Changing a nanobody against a DUF2969 protein

The target was a DUF2969 domain-containing protein from Secundilactobacillus, possibly one domain of it: MSKKKQPVEVAIDEITLNGADALQVSIKDQVVGTIQTTEKGFEAQVGDDRPVKVKSQDEGVEYLIQAYNLHH

The starting nanobody, numbered sequentially along its chain, was: QVQLVESGGGLVQAGGSLRLSCAASGNILSMLAAGWYRQTPGSQRELVATINIVFLNSAGNTNYVDSVKGRFTISGDNAKNTVYLQMSSLKPEDTAVYYCNLEVLGRGSYKQYDYWGQGTQVTVSS

Here is the predicted structure of the unmutated complex.
């Protein structure tokens, strides 16, 4: 049984950030960043970096996973 | 609704090479991890190689069963939602049906799903 593919744990949680709805993305219990709803769409933010505008929550999640992949 | 299609199998002489592909289609936001397994009649499915696609830049993101180390290479292409197994220096003992296993993150739902391909036959003649 030790000869099985190890799962990768991605957690996406609904949170409130600065009084607004947001998603928090974690990989292996490490928070990668958030996607916050804005008036014109969504913003994805890796850690404390400058937020990036994205067109959807899906795009935001994809952006955060790619950012994690690049630095790990 | 994700489907995996393995391809690249076939008949090859000992010492030859094959490249297996596992292409995922459907409602996928991201591939997370993958593995190649193989099975001969009357035996349990054996793990051959794994890759952690989220950690592509990390040392140790791949793992291999000892019998294929140095001969097989697993890799992933996120842009194509495809995982590969490059098989070199093939031996008759490598003859089996090869199955792809893929863990994905679903688009919209953000749930993790695990899928299997239907298998592709590899036959290595002496």
């Amino acid at each position: 049984m030790s000869k099985k593919k190890q799962p990768v744990e991605v957690a996406i949680d609904e949170i409130t950030l600065n009084g607004a709805d947001a998603l928090q993305v974690s990989i292996k219990d490490q928070v990668v960043g958030t996607i916050q709803t804005t008036e014109k769409g969504f913003e994805a933010q890796v850690g404390d970096d400058r937020p990036v505008k994205v067109k959807s929550q899906d795009e935001g999640v994809e952006y955060l996973i790619q950012a994690y992949n690049l630095h790990h | 609704q994700v489907q995996l299609v393995e391809s690249g199998g076939g008949l090859v002489q000992a010492g030859g090479s094959l490249r297996l592909s596992c292409a995922a289609s459907g409602n996928i936001l991201s591939m997370l991890a993958a593995g190649w397994y193989r099975q001969t009649p009357g035996s349990q499915r054996e793990l051959v190689a794994t890759i952690n696609i989220v950690f592509l830049n990390s040392a140790g993101n791949t793992n291999y069963v000892d019998s294929v180390k140095g001969r097989f290479t697993i890799s992933g292409d996120n842009a194509k939602n495809t995982v590969y197994l490059q098989m070199s220096s093939l031996k008759p003992e490598d003859t089996a049906v090869y199955y792809c296993n893929l863990e994905v993150l679903g688009r919209g739902s953000y749930k993790q799903y695990d899928y299997w391909g239907q298998g592709t036959q590899v036959t290595v003649s002496s």

All structures and shifts in binding described here were computed, and none was checked by experiment.

The first variant, L29R in CDR1, was predicted to impair binding severely. The binder's Leu29 had rested against Asp58, Val61 and Glu62 on a target helix, whereas the arginine variant could not be placed reliably. Two nearby acids might seem to invite a positive charge, but the site probably needed a compact nonpolar side chain against Val61.

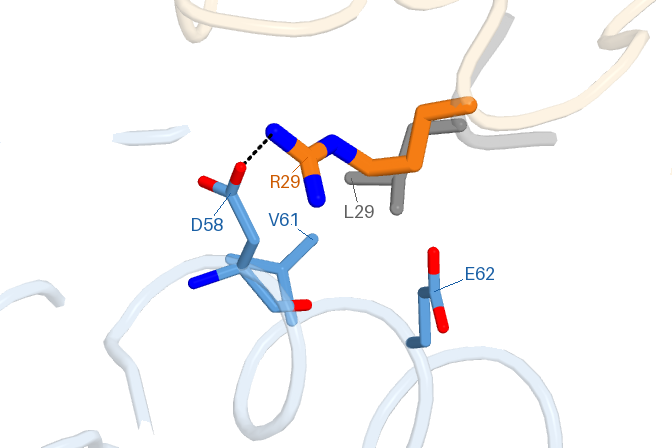
L29R is shown with target Asp58, Val61 and Glu62, with the old side chain gray, the new one orange and target residues blue. In every panel, a dashed line is a polar contact in that particular model; the text follows the consensus of the predictions, so the two can differ.

L56I in CDR2 left predicted binding about the same. Both residues hydrogen-bonded to target Asn69 through the backbone, which any similar side chain could allow. A backbone bond between binder Ser58 and target His72 disappeared at little apparent cost.

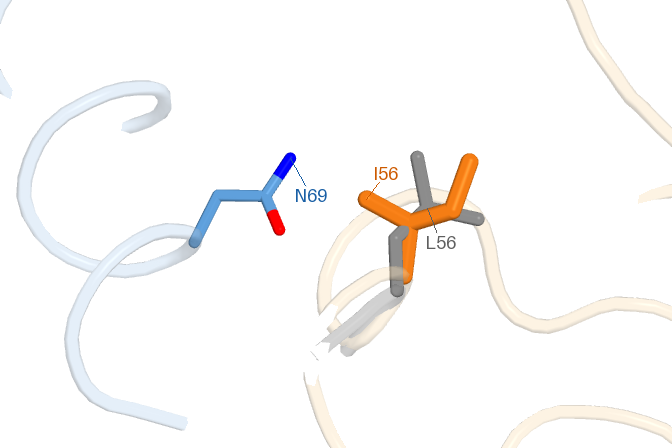
L56I is shown beside target Asn69.

I53L+G108S+Y110N was predicted to impair binding, and its position on the target was uncertain. The backbones of Ile53 in CDR2 and Gly108 in CDR3 had bonded to target Asn69 and Asp58, respectively. Tyr110, also in CDR3, had nestled against target Ile12, Leu23, Gln57, Asp58 and Val61 and hydrogen-bonded to Asp58. Asparagine could hardly cover that surface, though no single change could be blamed.

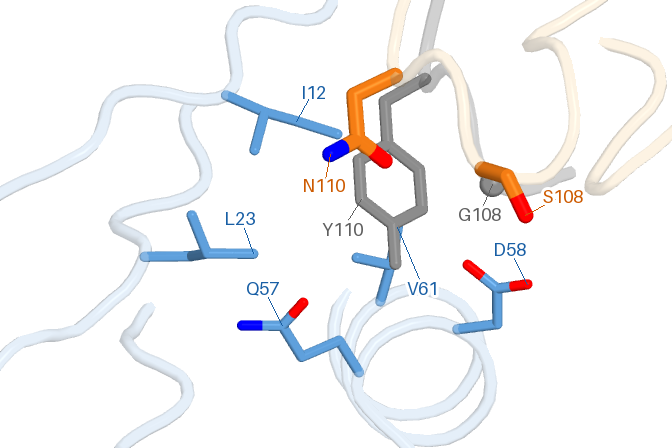
Y110N and G108S are shown with target Ile12, Leu23, Gln57, Asp58 and Val61.

N57Q in CDR2 made no real difference to predicted binding. Asn57 had bonded to the backbone of target Asn69, while the longer glutamine only grazed Asn69, Leu70 and His72. That hydrogen bond seemed dispensable.

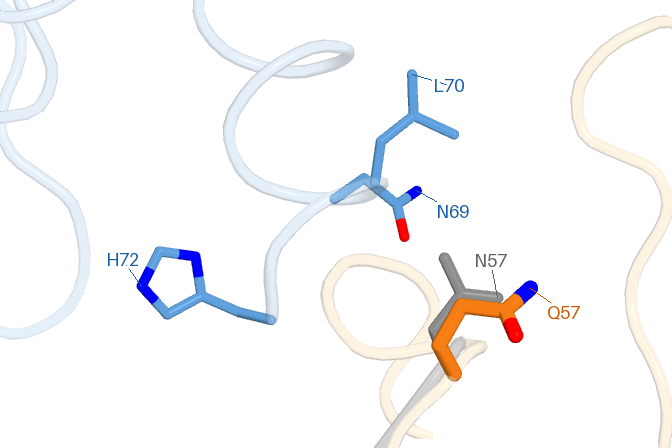
N57Q is shown near target Asn69, Leu70 and His72.

G108S alone was also predicted to be neutral. Serine kept the backbone bond to target Asp58 and added another hydrogen bond to it. Such a bond may gain little when it merely replaces one to water. The starting design remained the running best.

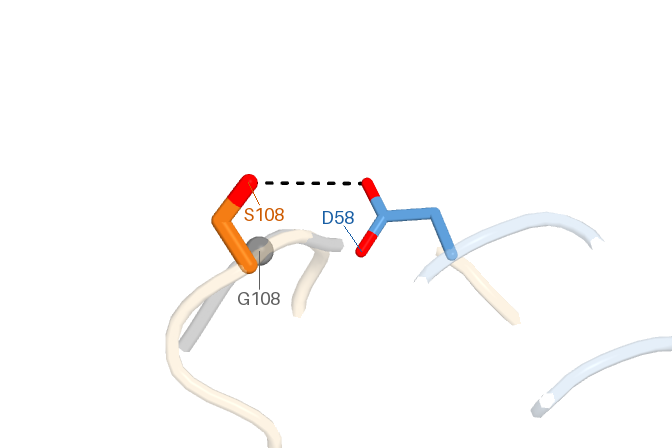
G108S is shown beside target Asp58.

S30I in CDR1 was predicted to improve binding. Ser30 had scarcely reached Ile65 on the target helix, but isoleucine settled against it, plausibly shielding a nonpolar patch from water. Binder Glu103 also gained a salt bridge to target Lys5. This variant became the running best.

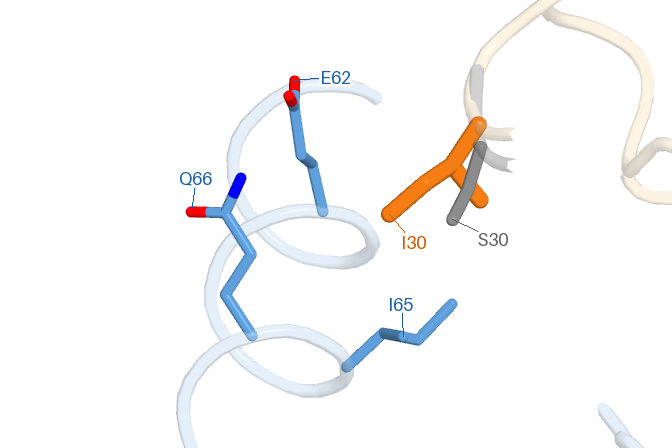
S30I is shown with target Glu62, Ile65 and Gln66.

For L32H+L56I+S58K, the prediction was a large impairment, with no dependable arrangement of the complex. Leu32 in CDR1 had lain against target Val8 and Val10, while Leu56 and Ser58 in CDR2 had bonded to Asn69 and His72. Since L56I had been tolerated earlier, suspicion fell on the polar histidine beside two valines, the long charged lysine, or both.

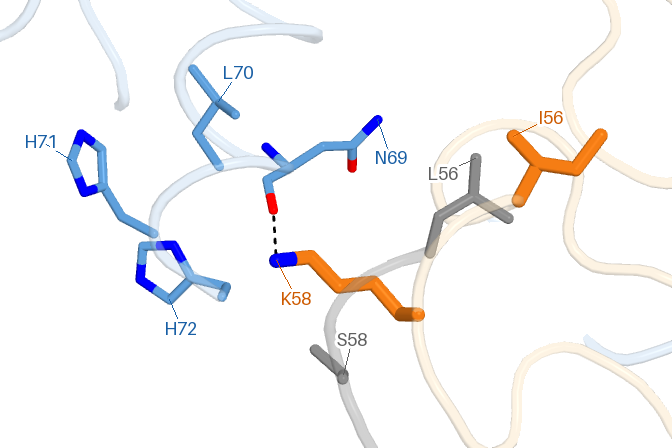
S58K and L56I are shown with target Asn69, Leu70, His71 and His72.

L29R+F55A+Y110R was predicted to impair binding greatly and yielded no trustworthy placement. Besides replacing Leu29 and Tyr110 with charged residues, it removed the CDR2 ring of Phe55, which had touched target Ile27, Lys28 and Tyr68. L29R had been damaging alone, so the cost of the other two changes remained unknown.

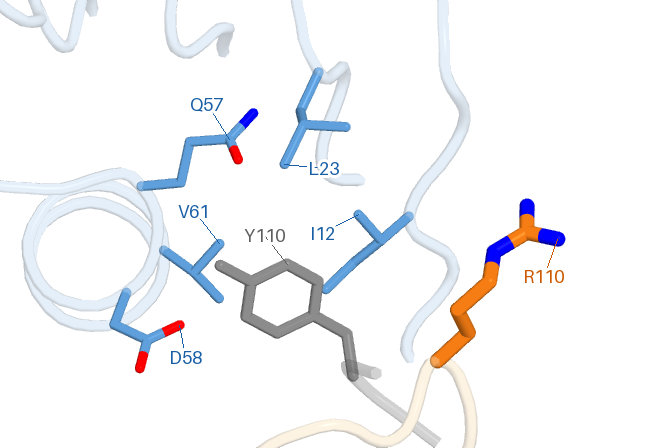
Y110R, with the variant laid onto the earlier design's pose, is shown with target Ile12, Leu23, Gln57, Asp58 and Val61.

With N52R+N101E+Y110T, binding was again predicted to be heavily impaired, and the binding mode was unresolved. Asn52 in CDR2 had only brushed target Val8, while Asn101 in CDR3 had both touched and hydrogen-bonded to target Lys5. Crowding by arginine, disturbance around Lys5 and loss of the Tyr110 ring were all possible causes.

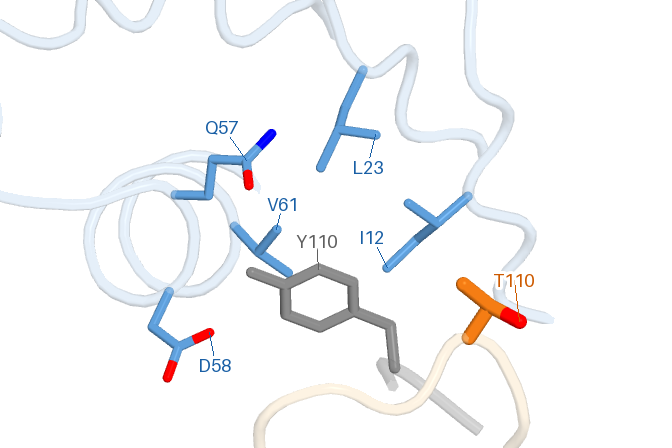
Y110T, with the variant laid onto the earlier design's pose, is shown with target Ile12, Leu23, Gln57, Asp58 and Val61.

L105F in CDR3 brought a large predicted impairment. Leu105 had made only glancing contact with target Ile12, Val61 and Ile65, and the phenylalanine variant found no convincing fit. The surroundings were nonpolar, but perhaps too tight for a rigid ring.

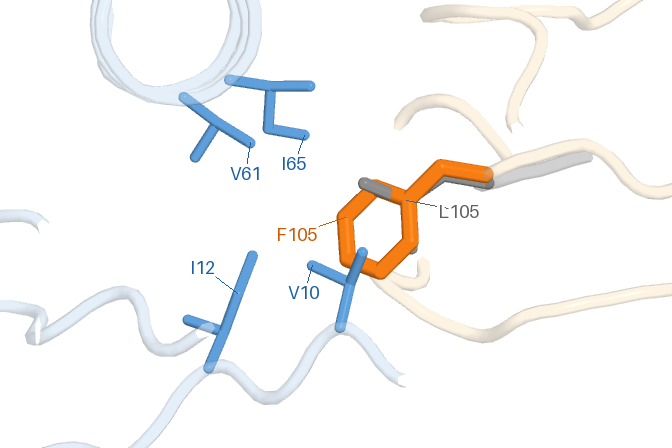
L105F is shown among target Val10, Ile12, Val61 and Ile65.

E103D in CDR3 left predicted binding essentially unchanged. The shorter aspartate retained the salt bridge to target Lys5 but gave up contact with Pro7 and a bond to the Val8 backbone. Binder Phe55 also slipped off target Ile27. Glutamate's extra reach apparently mattered little.

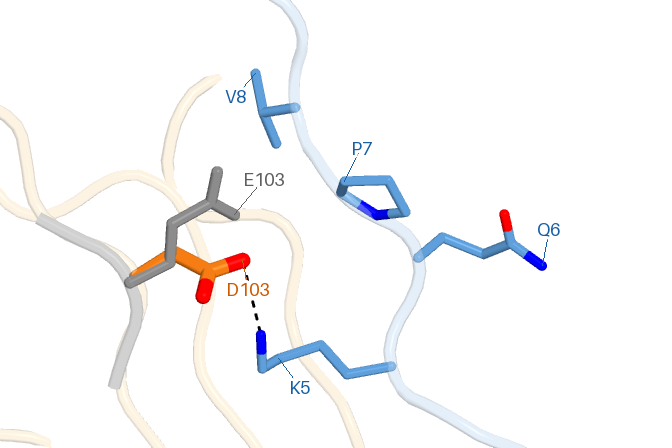
E103D is shown with target Lys5, Gln6, Pro7 and Val8.

Y110N on its own was predicted to impair binding. Of tyrosine's partners, asparagine kept only target Ile12, and both hydrogen bonds to Asp58 were lost, as was binder Arg107's salt bridge to that residue. This suggested that the site between the target's strands and helix needed a broad side chain.

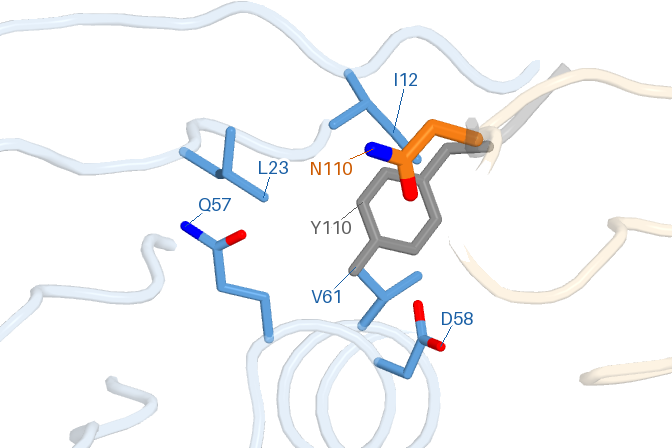
Y110N is shown with target Ile12, Leu23, Gln57, Asp58 and Val61.

I30K was likewise predicted to impair binding. Lysine still leaned on target Ile65, but in CDR2, Ile53 lost its bond to target Asn69, and Val54 left Ile27 and Tyr68. The long, charged side chain may have unsettled the neighboring loop, so the running best kept Ile30.

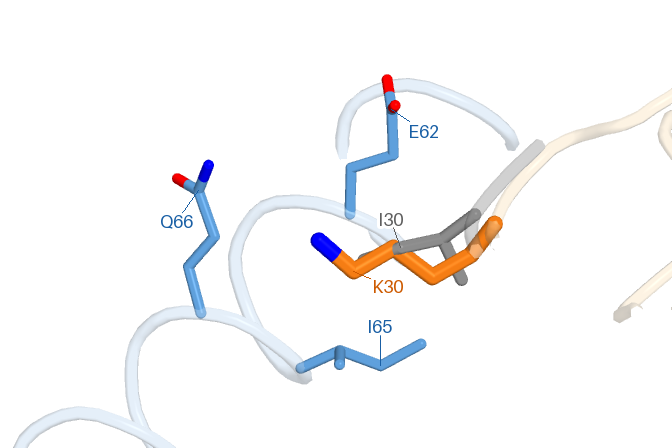
I30K is shown with target Glu62, Ile65 and Gln66.

L56P+L105I+Y110F was predicted to improve binding and became the running best. Phe110 kept all of tyrosine's packing partners without the hydrogen bonds to target Asp58, and Ile105 made fuller contact with target Ile12 than leucine had. Pro56 lost the backbone bond to target Asn69, as did Ile53, while Val54 gained one. Phe55 reached target Val10, as Leu32 left Val10 and Val54 left Val8. Closer nonpolar packing or a stiffer CDR2 could have helped, but none of the changes was tested alone.

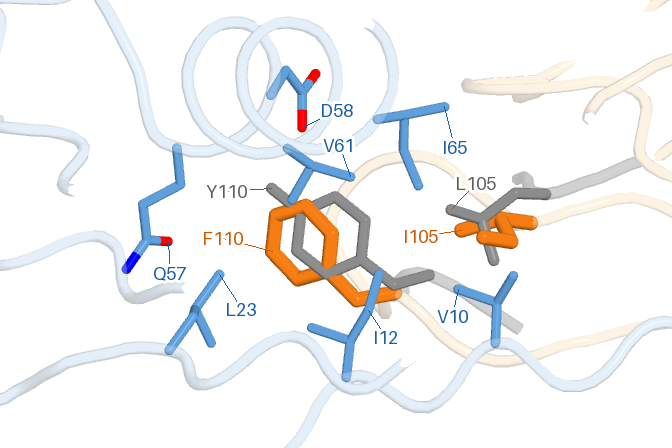
Y110F and L105I are shown with target Val10, Ile12, Leu23, Gln57, Asp58, Val61 and Ile65.

E103S gave a predicted improvement and was carried forward. In the running best, Glu103 had been only loosely in touch with target Lys5 and Val8, whereas serine hydrogen-bonded to Lys5. A small neutral partner may have suited this setting better than an acid that no longer formed its salt bridge.

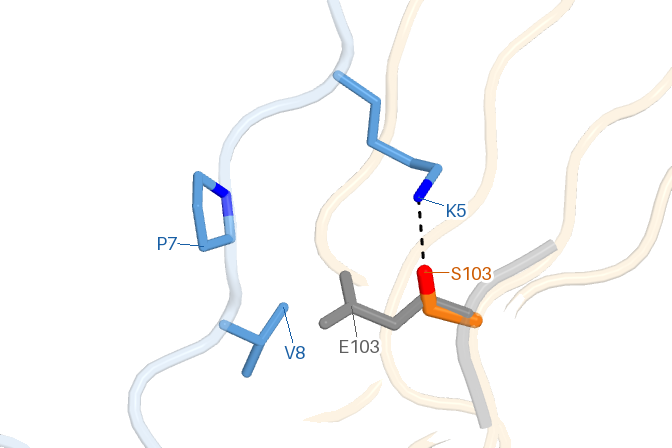
E103S is shown with target Lys5, Pro7 and Val8.

T50Y in CDR2 had no appreciable effect on predicted binding. Tyrosine lay against target Lys5 as threonine had, while binder Ala33 lost its contact there. The ring seemed to trade one contact for another, and Thr50 stayed.

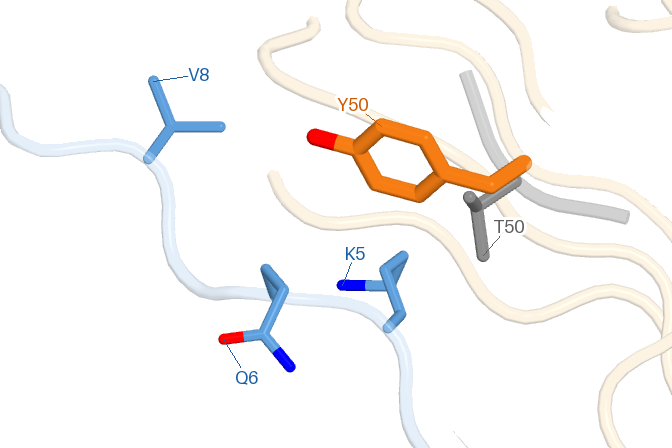
T50Y is shown with target Lys5, Gln6 and Val8.

The best design overall carried S30I+L56P+E103S+L105I+Y110F. It was predicted to bind far better than the start, with a confidently modelled interface: QVQLVESGGGLVQAGGSLRLSCAASGNILIMLAAGWYRQTPGSQRELVATINIVFPNSAGNTNYVDSVKGRFTISGDNAKNTVYLQMSSLKPEDTAVYYCNLSVIGRGSFKQYDYWGQGTQVTVSS

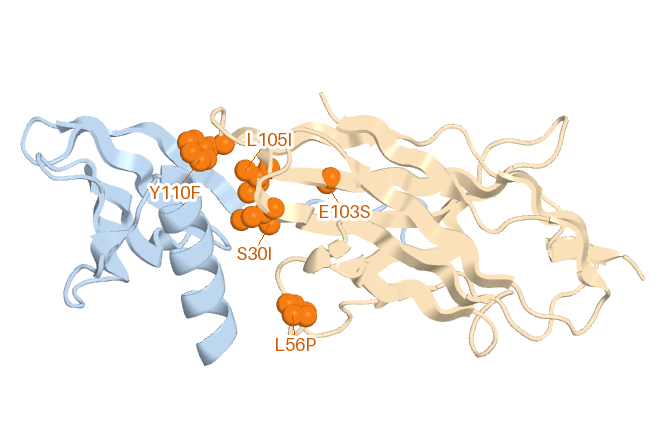
The final complex is shown with the target pale blue, the binder pale orange and the side chains that differ from the start as orange spheres.

For this target, the predictions favored nonpolar side chains of the right shape along the helix and strands. These were leucine at binder position 29 against Val61, isoleucine at 105 against Ile12, and an aromatic ring at 110 spanning Ile12, Leu23 and Val61, with no evident need for a hydroxyl. Isoleucine was also favored at 30, although its contact with Ile65 was not prominent in the final model. Binder Leu32 and Phe55 covered target Val8, with Phe55 extending to Val10, Ile27 and Tyr68.

Polar groups completed the modelled interface. Binder Asn101, Ser103 and Asp114 engaged target Lys5, framework Tyr37 bonded to its backbone, Gln112 held the backbone of Val8 and Val10, and Arg107 paired with Asp58. The predictions argued against arginine at 29, lysine at 30, phenylalanine at 105 and a small polar residue at 110, and gave little reward for an extra hydrogen bond at 108 or extra bulk at 50.